# Designing a minibinder against a clostridial PD-(D/E)XK nuclease family protein

The target was a PD-(D/E)XK nuclease family protein from Clostridia, possibly a single domain of it.

Target sequence: MYFEEDGELVIVDYKTDRVMKGKAGEKELVKRYAIQLDYYAKALAQLTGKTVKEKIIYSFALEKEIMC

Starting binder sequence: SSSRRRLERRFEELMRAIDRGEASPEEAFSAFFTIIYPFFYRRRRRRGRPLSGRDKEFLSLAREAAREVRRIRSNEELKRFLRRIFSRFMRLA

The two are predicted to dock like this:
């Protein structure tokens, strides 16, 4: 999913995956999902003509935003 | 406020999309999360505030709702569920 902020787009996708706490868990989520988010961001930018400024995984397990 | 009214409008648009059969329970919750996340979590984080007890309550509620929505079988049940959850989030604002 995405939303608009200050004329630019932000992608946020929540994940319920269980992962290790700390940086190890963050790296695992990036490994799992960053490539698909990148493809989505490119498609979305092409379709909308707008910049995708952020690609975010929200991890419920880690209780934090993870920038991709 | 204009931010609150915009949030409520987007929520009611989602309710109408559910009535038209345009979203599965999982799709509806993804859209719902995109409606509430900028207002209740991202705005607070961008203001430099640490996570409060209310922020943790938001996160716990959202996680439970994401799991519960999978068991919902009808559009009326889905709307009632999302209205209940939305009311709880609006009280945290």
């Amino acid at each position: 999913m995405y939303f608009e902020e200050d004329g630019e787009l932000v992608i946020v996708d929540y994940k319920t995956d269980r992962v290790m706490k700390g940086k190890a868990g963050e790296k695992e989520l990036v490994k799992r999902y960053a490539i698909q988010l990148d493809y989505y961001a490119k498609a979305l930018a092409q379709l909308t003509g707008k910049t995708v400024k952020e690609k975010i995984i929200y991890s419920f397990a880690l209780e934090k935003e993870i920038m991709c | 406020s204009s931010s609150r009214r915009r949030l409520e409008r987007r929520f009611e648009e989602l309710m109408r999309a559910i009535d038209r059969g345009e979203a599965s329970p999982e799709e509806a919750f993804s859209a719902f999360f995109t409606i509430i996340y900028p207002f209740f979590y991202r705005r607070r984080r961008r203001r430099g505030r640490p996570l409060s007890g209310r922020d943790k309550e938001f996160l716990s509620l959202a996680r439970e709702a994401a799991r519960e929505v999978r068991r919902i079988r009808s559009n009326e049940e889905l709307k009632r569920f999302l209205r209940r959850i939305f009311s709880r989030f609006m009280r945290l604002a």

Nothing was tested at the bench: all structures and effects on binding are a model's predictions.

## Helix 2 and the target's strands

The first step, Y37R/R63Q, underperformed the starting design by a wide margin in silico. Binder Y37, on helix 2, had rested against target F3, V12 and E65 and hydrogen-bonded to E65, while R63, on helix 3, had lain against target F60. The variant could not be placed reliably. Arginine could in principle pair with E65, but may have been a poor replacement for a ring on the nonpolar surface.

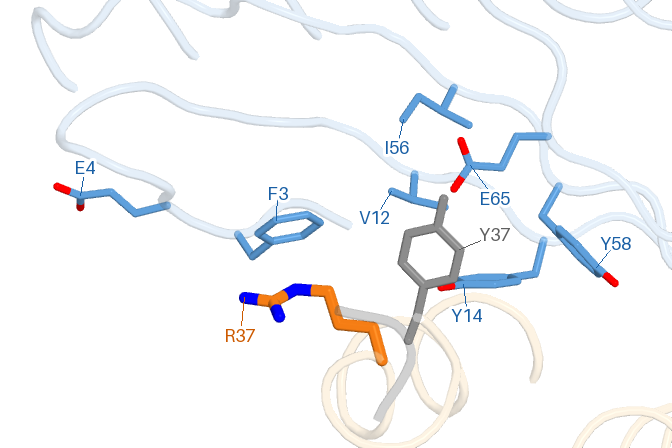
Y37R near target F3, V12 and E65, with the old side chain in gray, the new one in orange and target residues in blue. Only one of the repeated predictions is pictured each time, with dashes for its possible hydrogen bonds; a bond that most other predictions lack is treated as absent in the text.

S30W/T34W/P38W was strongly disfavored by the calculation. Along helix 2, S30 had grazed target M1 and Y14, T34 had met M1 and F3, and P38 had met F3. No dependable pose emerged with the tryptophans, which probably crowded a face where small residues had let the helix approach closely.

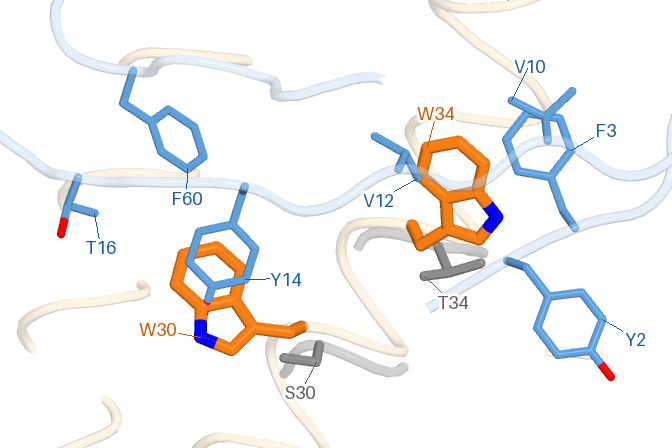
T34W and S30W laid onto the earlier pose, near target F3, V12 and Y14.

On its own, F33L underperformed severely, leaving the binding mode uncertain. Binder F33 had nestled among the target's aromatic Y14, Y58 and F60. Leucine is also hydrophobic, so the site appeared to need the size and flat shape of a phenyl ring as well.

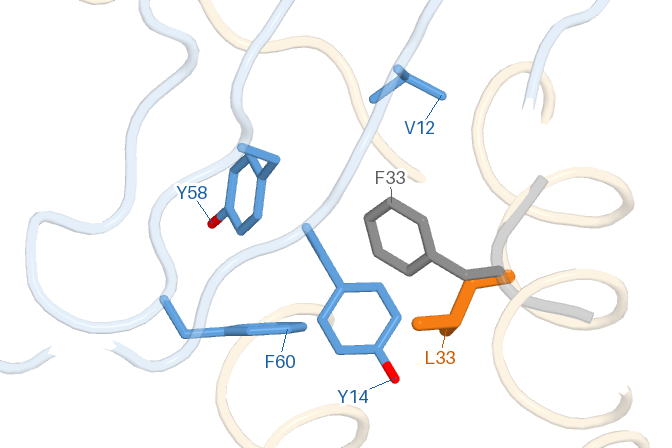
F33L laid onto the earlier pose, beside target Y14, Y58 and F60.

The calculation favored Y41R, which became the baseline. The tyrosine had leaned on target Y58 and E65, whereas the arginine formed salt bridges with E5 and E54, despite the like charge of nearby K53. Binder F33 gained contact with target V12 and Y37 with I56, while binder R42 gave up its bridge to E5. A long, positive side chain evidently suited these acidic strand residues.

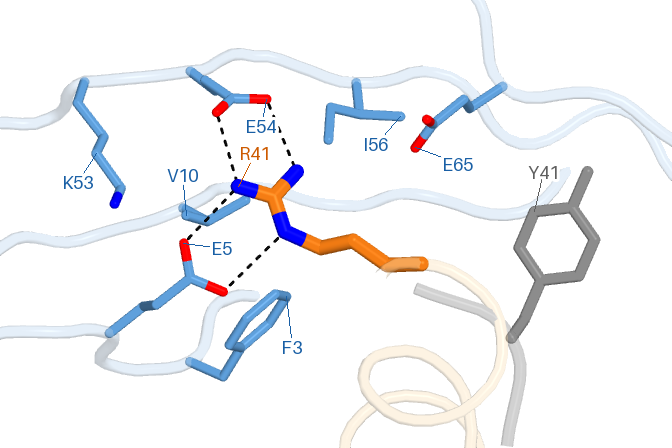
Y41R with the old binder laid onto the new pose, near target E5, K53 and E54.

## The flanks of the helix 2 face

E26V/R41A/K56R fell far below the baseline in silico. Alanine at binder position 41 lost the bridges to target E5 and E54, although R42 recovered its link to E5. V26 only brushed target Y14, as E26 had, and R56 lost the lysine's faint contact with E63. Removing R41 was the likeliest cause, though it was not tested alone.

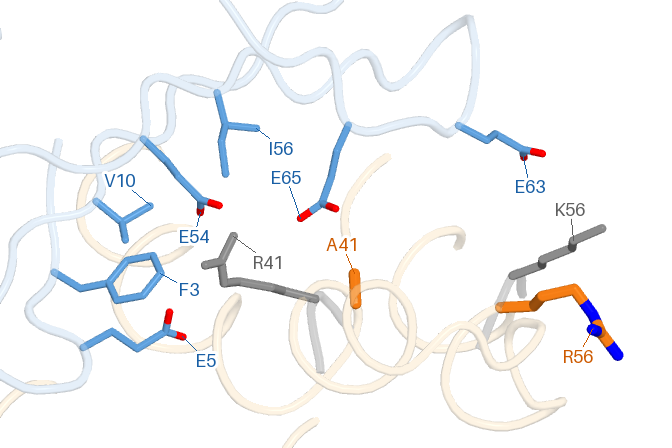
R41A and K56R, with target E5, E54 and E63.

E26W/F29M/P38Y was disfavored. Binder W26 remained marginal to target Y14, M29 lost the phenylalanine's contact with that ring, and Y38 still met F3. The pose shifted, giving binder F33 and T34 backbone hydrogen bonds to Y14 but separating F33 and Y37 from target Y58. The new polar contacts apparently did not repay the lost aromatic packing.

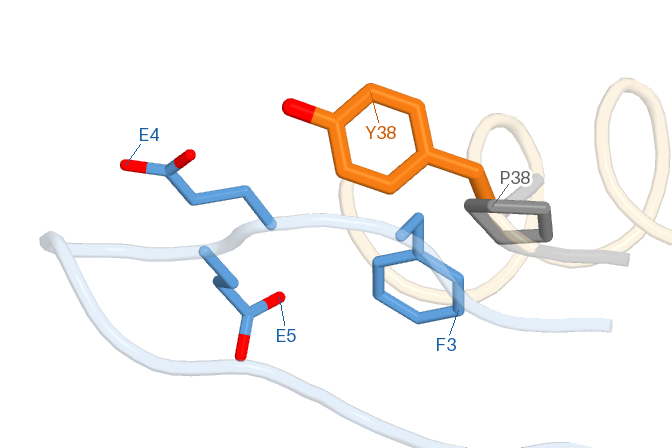
P38Y beside target F3, E4 and E5.

With F33H/T34I/R63M, the design underperformed badly and had no trustworthy pose. Binder F33 had contacted target V12, Y14, Y58 and F60, T34 had touched M1, and R63 had reached F60 and A61. Histidine is smaller and more polar than phenylalanine and plausibly fitted the aromatic cluster poorly, but the other substitutions may have contributed.

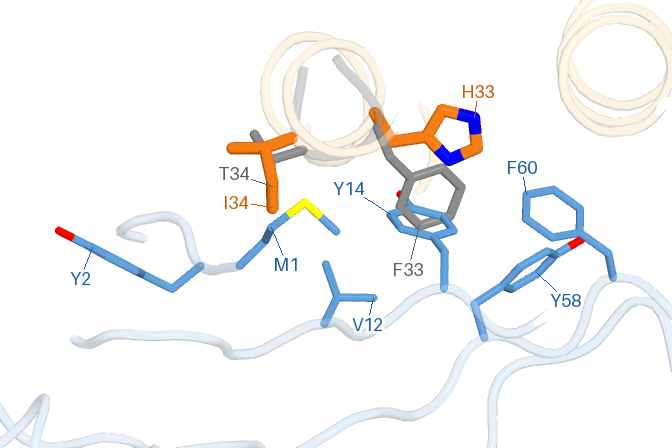
F33H and T34I among target M1, Y14, Y58 and F60.

The calculation also heavily disfavored E26S/F29L/R44E, for which it could not settle on a complex. Binder F29 had rested on target Y14, with E26 at its fringe, and R44 had lain against E65. Glutamate at 44 may have repelled E65, and leucine at 29 may have covered Y14 less well.

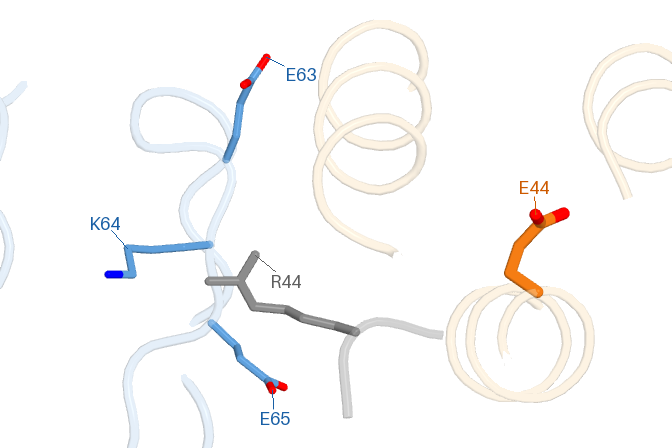
R44E laid onto the earlier pose, near target E63, K64 and E65.

R43L underperformed the baseline by a large margin. Neither side chain at this helix 2 position made lasting contact with the target. Elsewhere, binder Y37 lost target I56 and Y58 but regained packing with E65, F29 reached F60, and R63 bridged to E63. The contacts did not explain so large an effect.

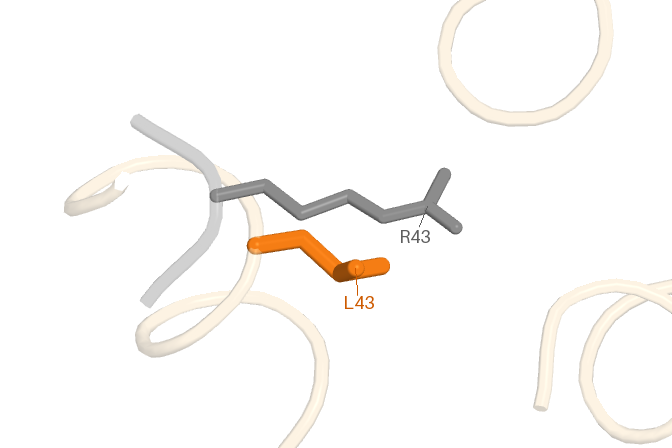
R43L, with no target residue near enough to be drawn.

S30Y/R41Y/R44I was sharply disfavored, and its placement was unreliable. The substitutions removed binder R41's bridges to target E5 and E54, replaced R44 beside E65, and put a large ring where S30 had met M1. The starting design had accommodated Y41, so that reversal alone seemed insufficient; crowding at 30 or lost charge at 44 probably added to it.

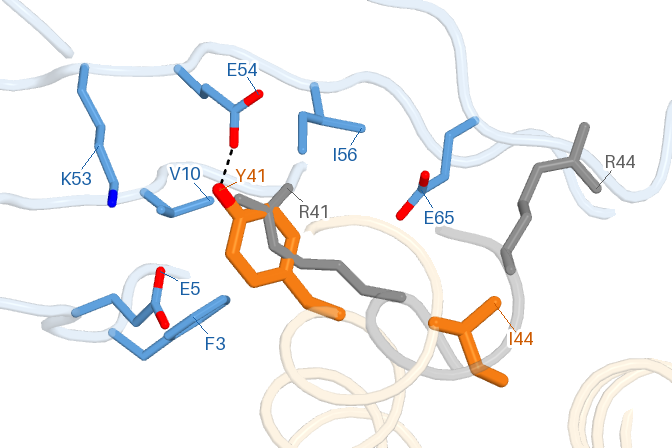
R41Y and R44I, near target E5, E54 and E65.

The single substitution E26L underperformed in silico. Like the glutamate, the leucine only skimmed target Y14, while binder S30 lost M1, F33 lost V12, and Y37 traded Y58 for packing with E65. Hydrophobicity bought no new contact at this edge, and why glutamate did better remained unclear.

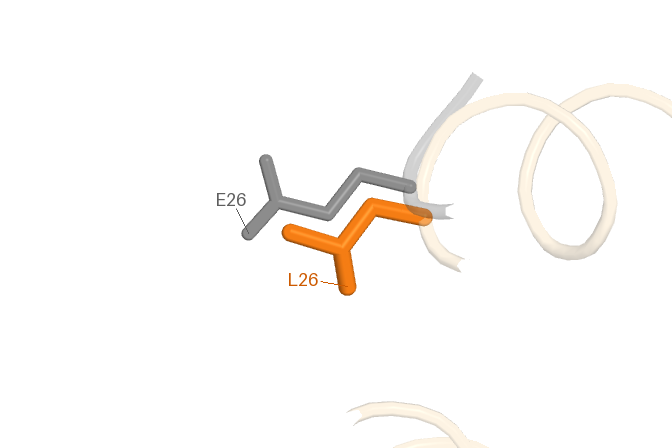
E26L, which had no target residue close enough to show.

## Helix 3 and the surface around target Y58 and F60

P38A/L59F/A62L far outperformed the baseline in silico and replaced it. On helix 3, L59 had only grazed target Y58 and F60, whereas F59 settled against Y58; L62 offered the F60 loop a larger nonpolar side chain than alanine had. On helix 2, A38 kept the contact with target F3, and T34 gained F3 and V12, although some contacts were lost, including Y37's with Y58. Fuller hydrophobic packing may have helped, as may removing a proline, which interrupts helical hydrogen bonding. Their shares could not be separated.

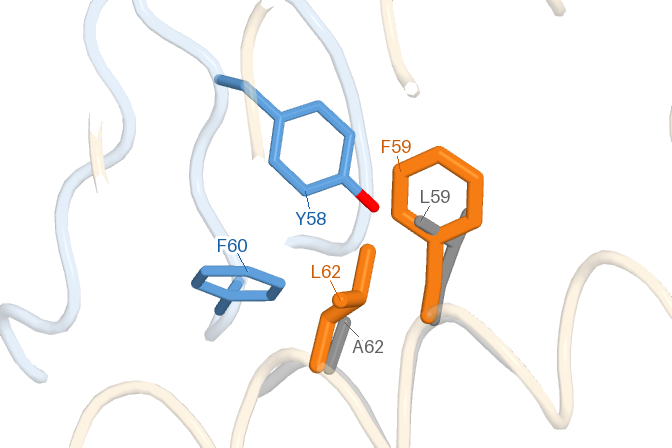
L59F and A62L against target Y58 and F60.

R44L/F59L/L62S was disfavored relative to this new baseline. Binder L44 could not keep the arginine's salt bridge to target E65. L59 still touched Y58 and also reached E63, and S62 still touched F60, but with less nonpolar surface to offer. Binder T34 gained hydrogen bonding to target Y14 while F29 moved from Y14 to F60. The result was consistent with a benefit from bulk on helix 3, from charge at 44, or from both.

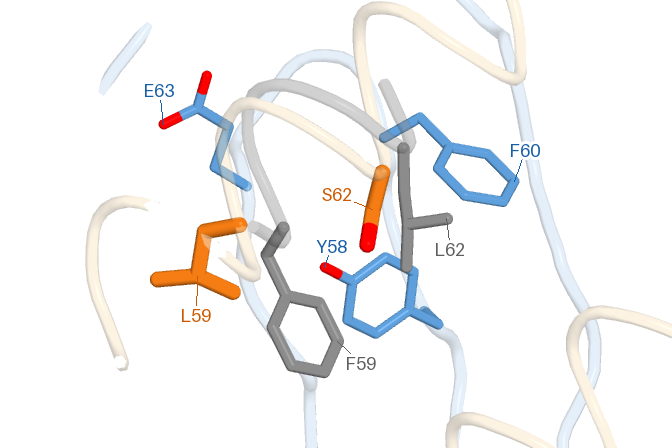
F59L and L62S with the old binder laid onto the new pose, near target Y58, F60 and E63.

## The acidic rim and the strands beside it

F33Y/R41F/R45Q underperformed drastically, yielding no credible pose. Binder R41 had bridged to target E5 and E54 while lying along F3 and V10, and R45 had bridged to E5 and D6. Neutral replacements could not supply those charge pairs. Tyrosine at 33 also introduced a hydroxyl among target Y14, Y58 and F60, with an effect that could not be isolated.

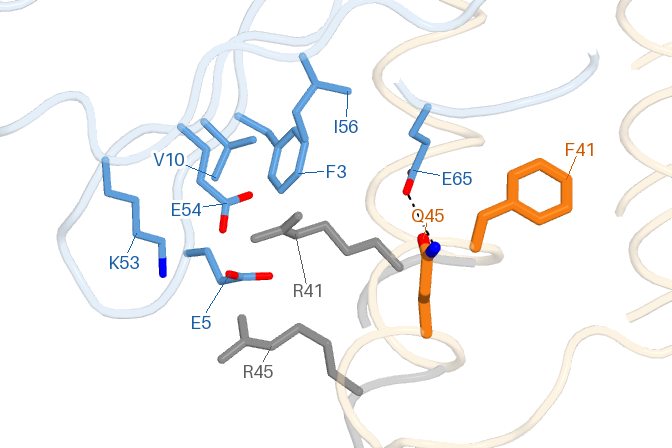
R41F and R45Q, near target E5, K53 and E54.

S60R/N75P was favored by the calculation and was carried forward as the baseline. Binder S60, on helix 3, had made no persistent contact, but R60 reached target E63 and formed a salt bridge. Position 75, on helix 4, stayed clear of the target as either residue. The added charge pair was the more evident explanation, though the proline could have acted through the binder's fold.

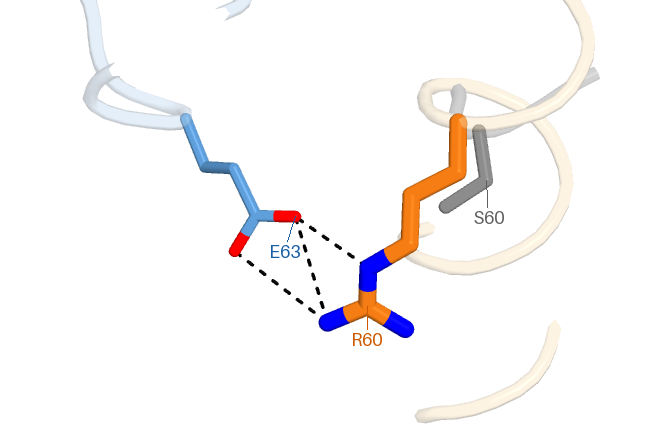
S60R beside target E63.

Y37V was strongly disfavored. Binder Y37 had spanned target F3, V12 and I56 and hydrogen-bonded to E65; valine retained only V12. Binder R44 also lost its bridge to E65, and R41 its contact with V10. Together with the earlier variant containing Y37R, this suggested that tyrosine mattered for combining a broad nonpolar ring with a polar tip.

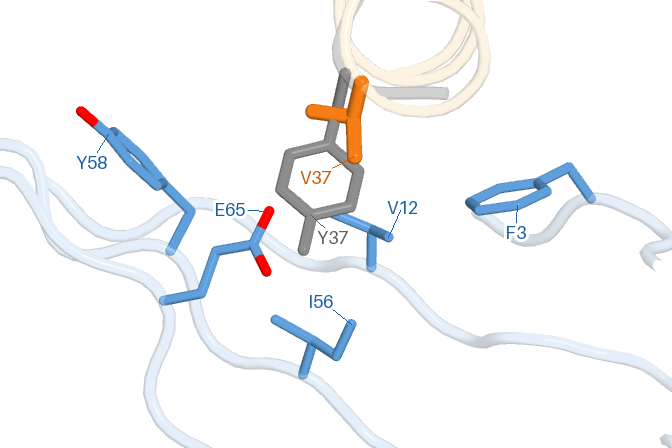
Y37V among target F3, V12, I56 and E65.

A17R/R45K performed about the same as the baseline in silico and was not retained. Binder position 17, on helix 1, stayed off the interface. K45 preserved the salt bridge to target E5, still near K53, though it lost the arginine's packing against E5. Positive charge seemed to matter more there than which residue supplied it.

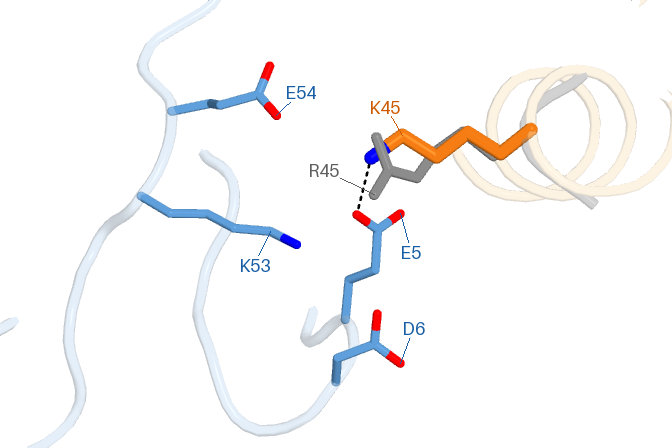
R45K near target E5, D6 and K53.

## The interface as a whole

The best design carried P38A/Y41R/L59F/S60R/A62L/N75P. It far outperformed the starting design in silico, and its interface was predicted with confidence.

Final binder sequence: SSSRRRLERRFEELMRAIDRGEASPEEAFSAFFTIIYAFFRRRRRRRGRPLSGRDKEFFRLLREAAREVRRIRSPEELKRFLRRIFSRFMRLA

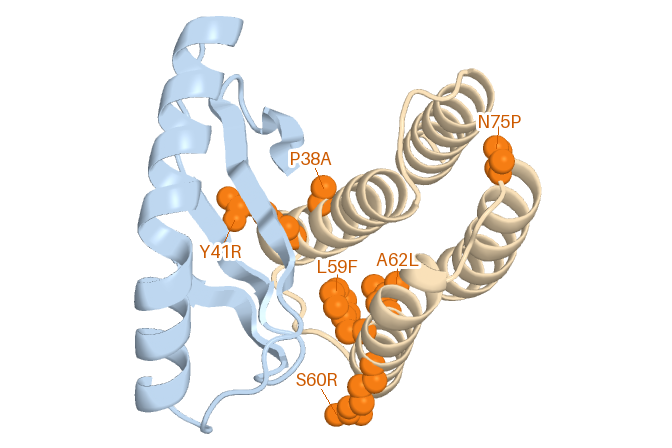
The whole final complex, with the target in pale blue, the binder in pale orange and side chains that differ from the start as orange spheres.

The predictions favored an aromatic core on binder helix 2: F33 among target Y14, Y58 and F60, and Y37 across F3, V12 and I56 with its hydrogen bond to E65. Single substitutions gave the firmest support for these residues. Around them, the favored designs kept F29 against target Y14 and compact residues at 30, 34 and 38, and gained the larger hydrophobic F59 and L62 against target Y58 and F60.

At the rim, the calculation favored positive binder side chains: R41 for target E5 and E54, R44 for E65, arginine or lysine at 45 for E5, and R60 for E63. It disfavored variants that replaced F33 or Y37, put bulky rings at 30, 34 or 38, or removed those rim charges, although much of that evidence came from combined substitutions. Leucine at the peripheral positions 26 and 43 was disfavored too, so a residue with little target contact was not necessarily free to change.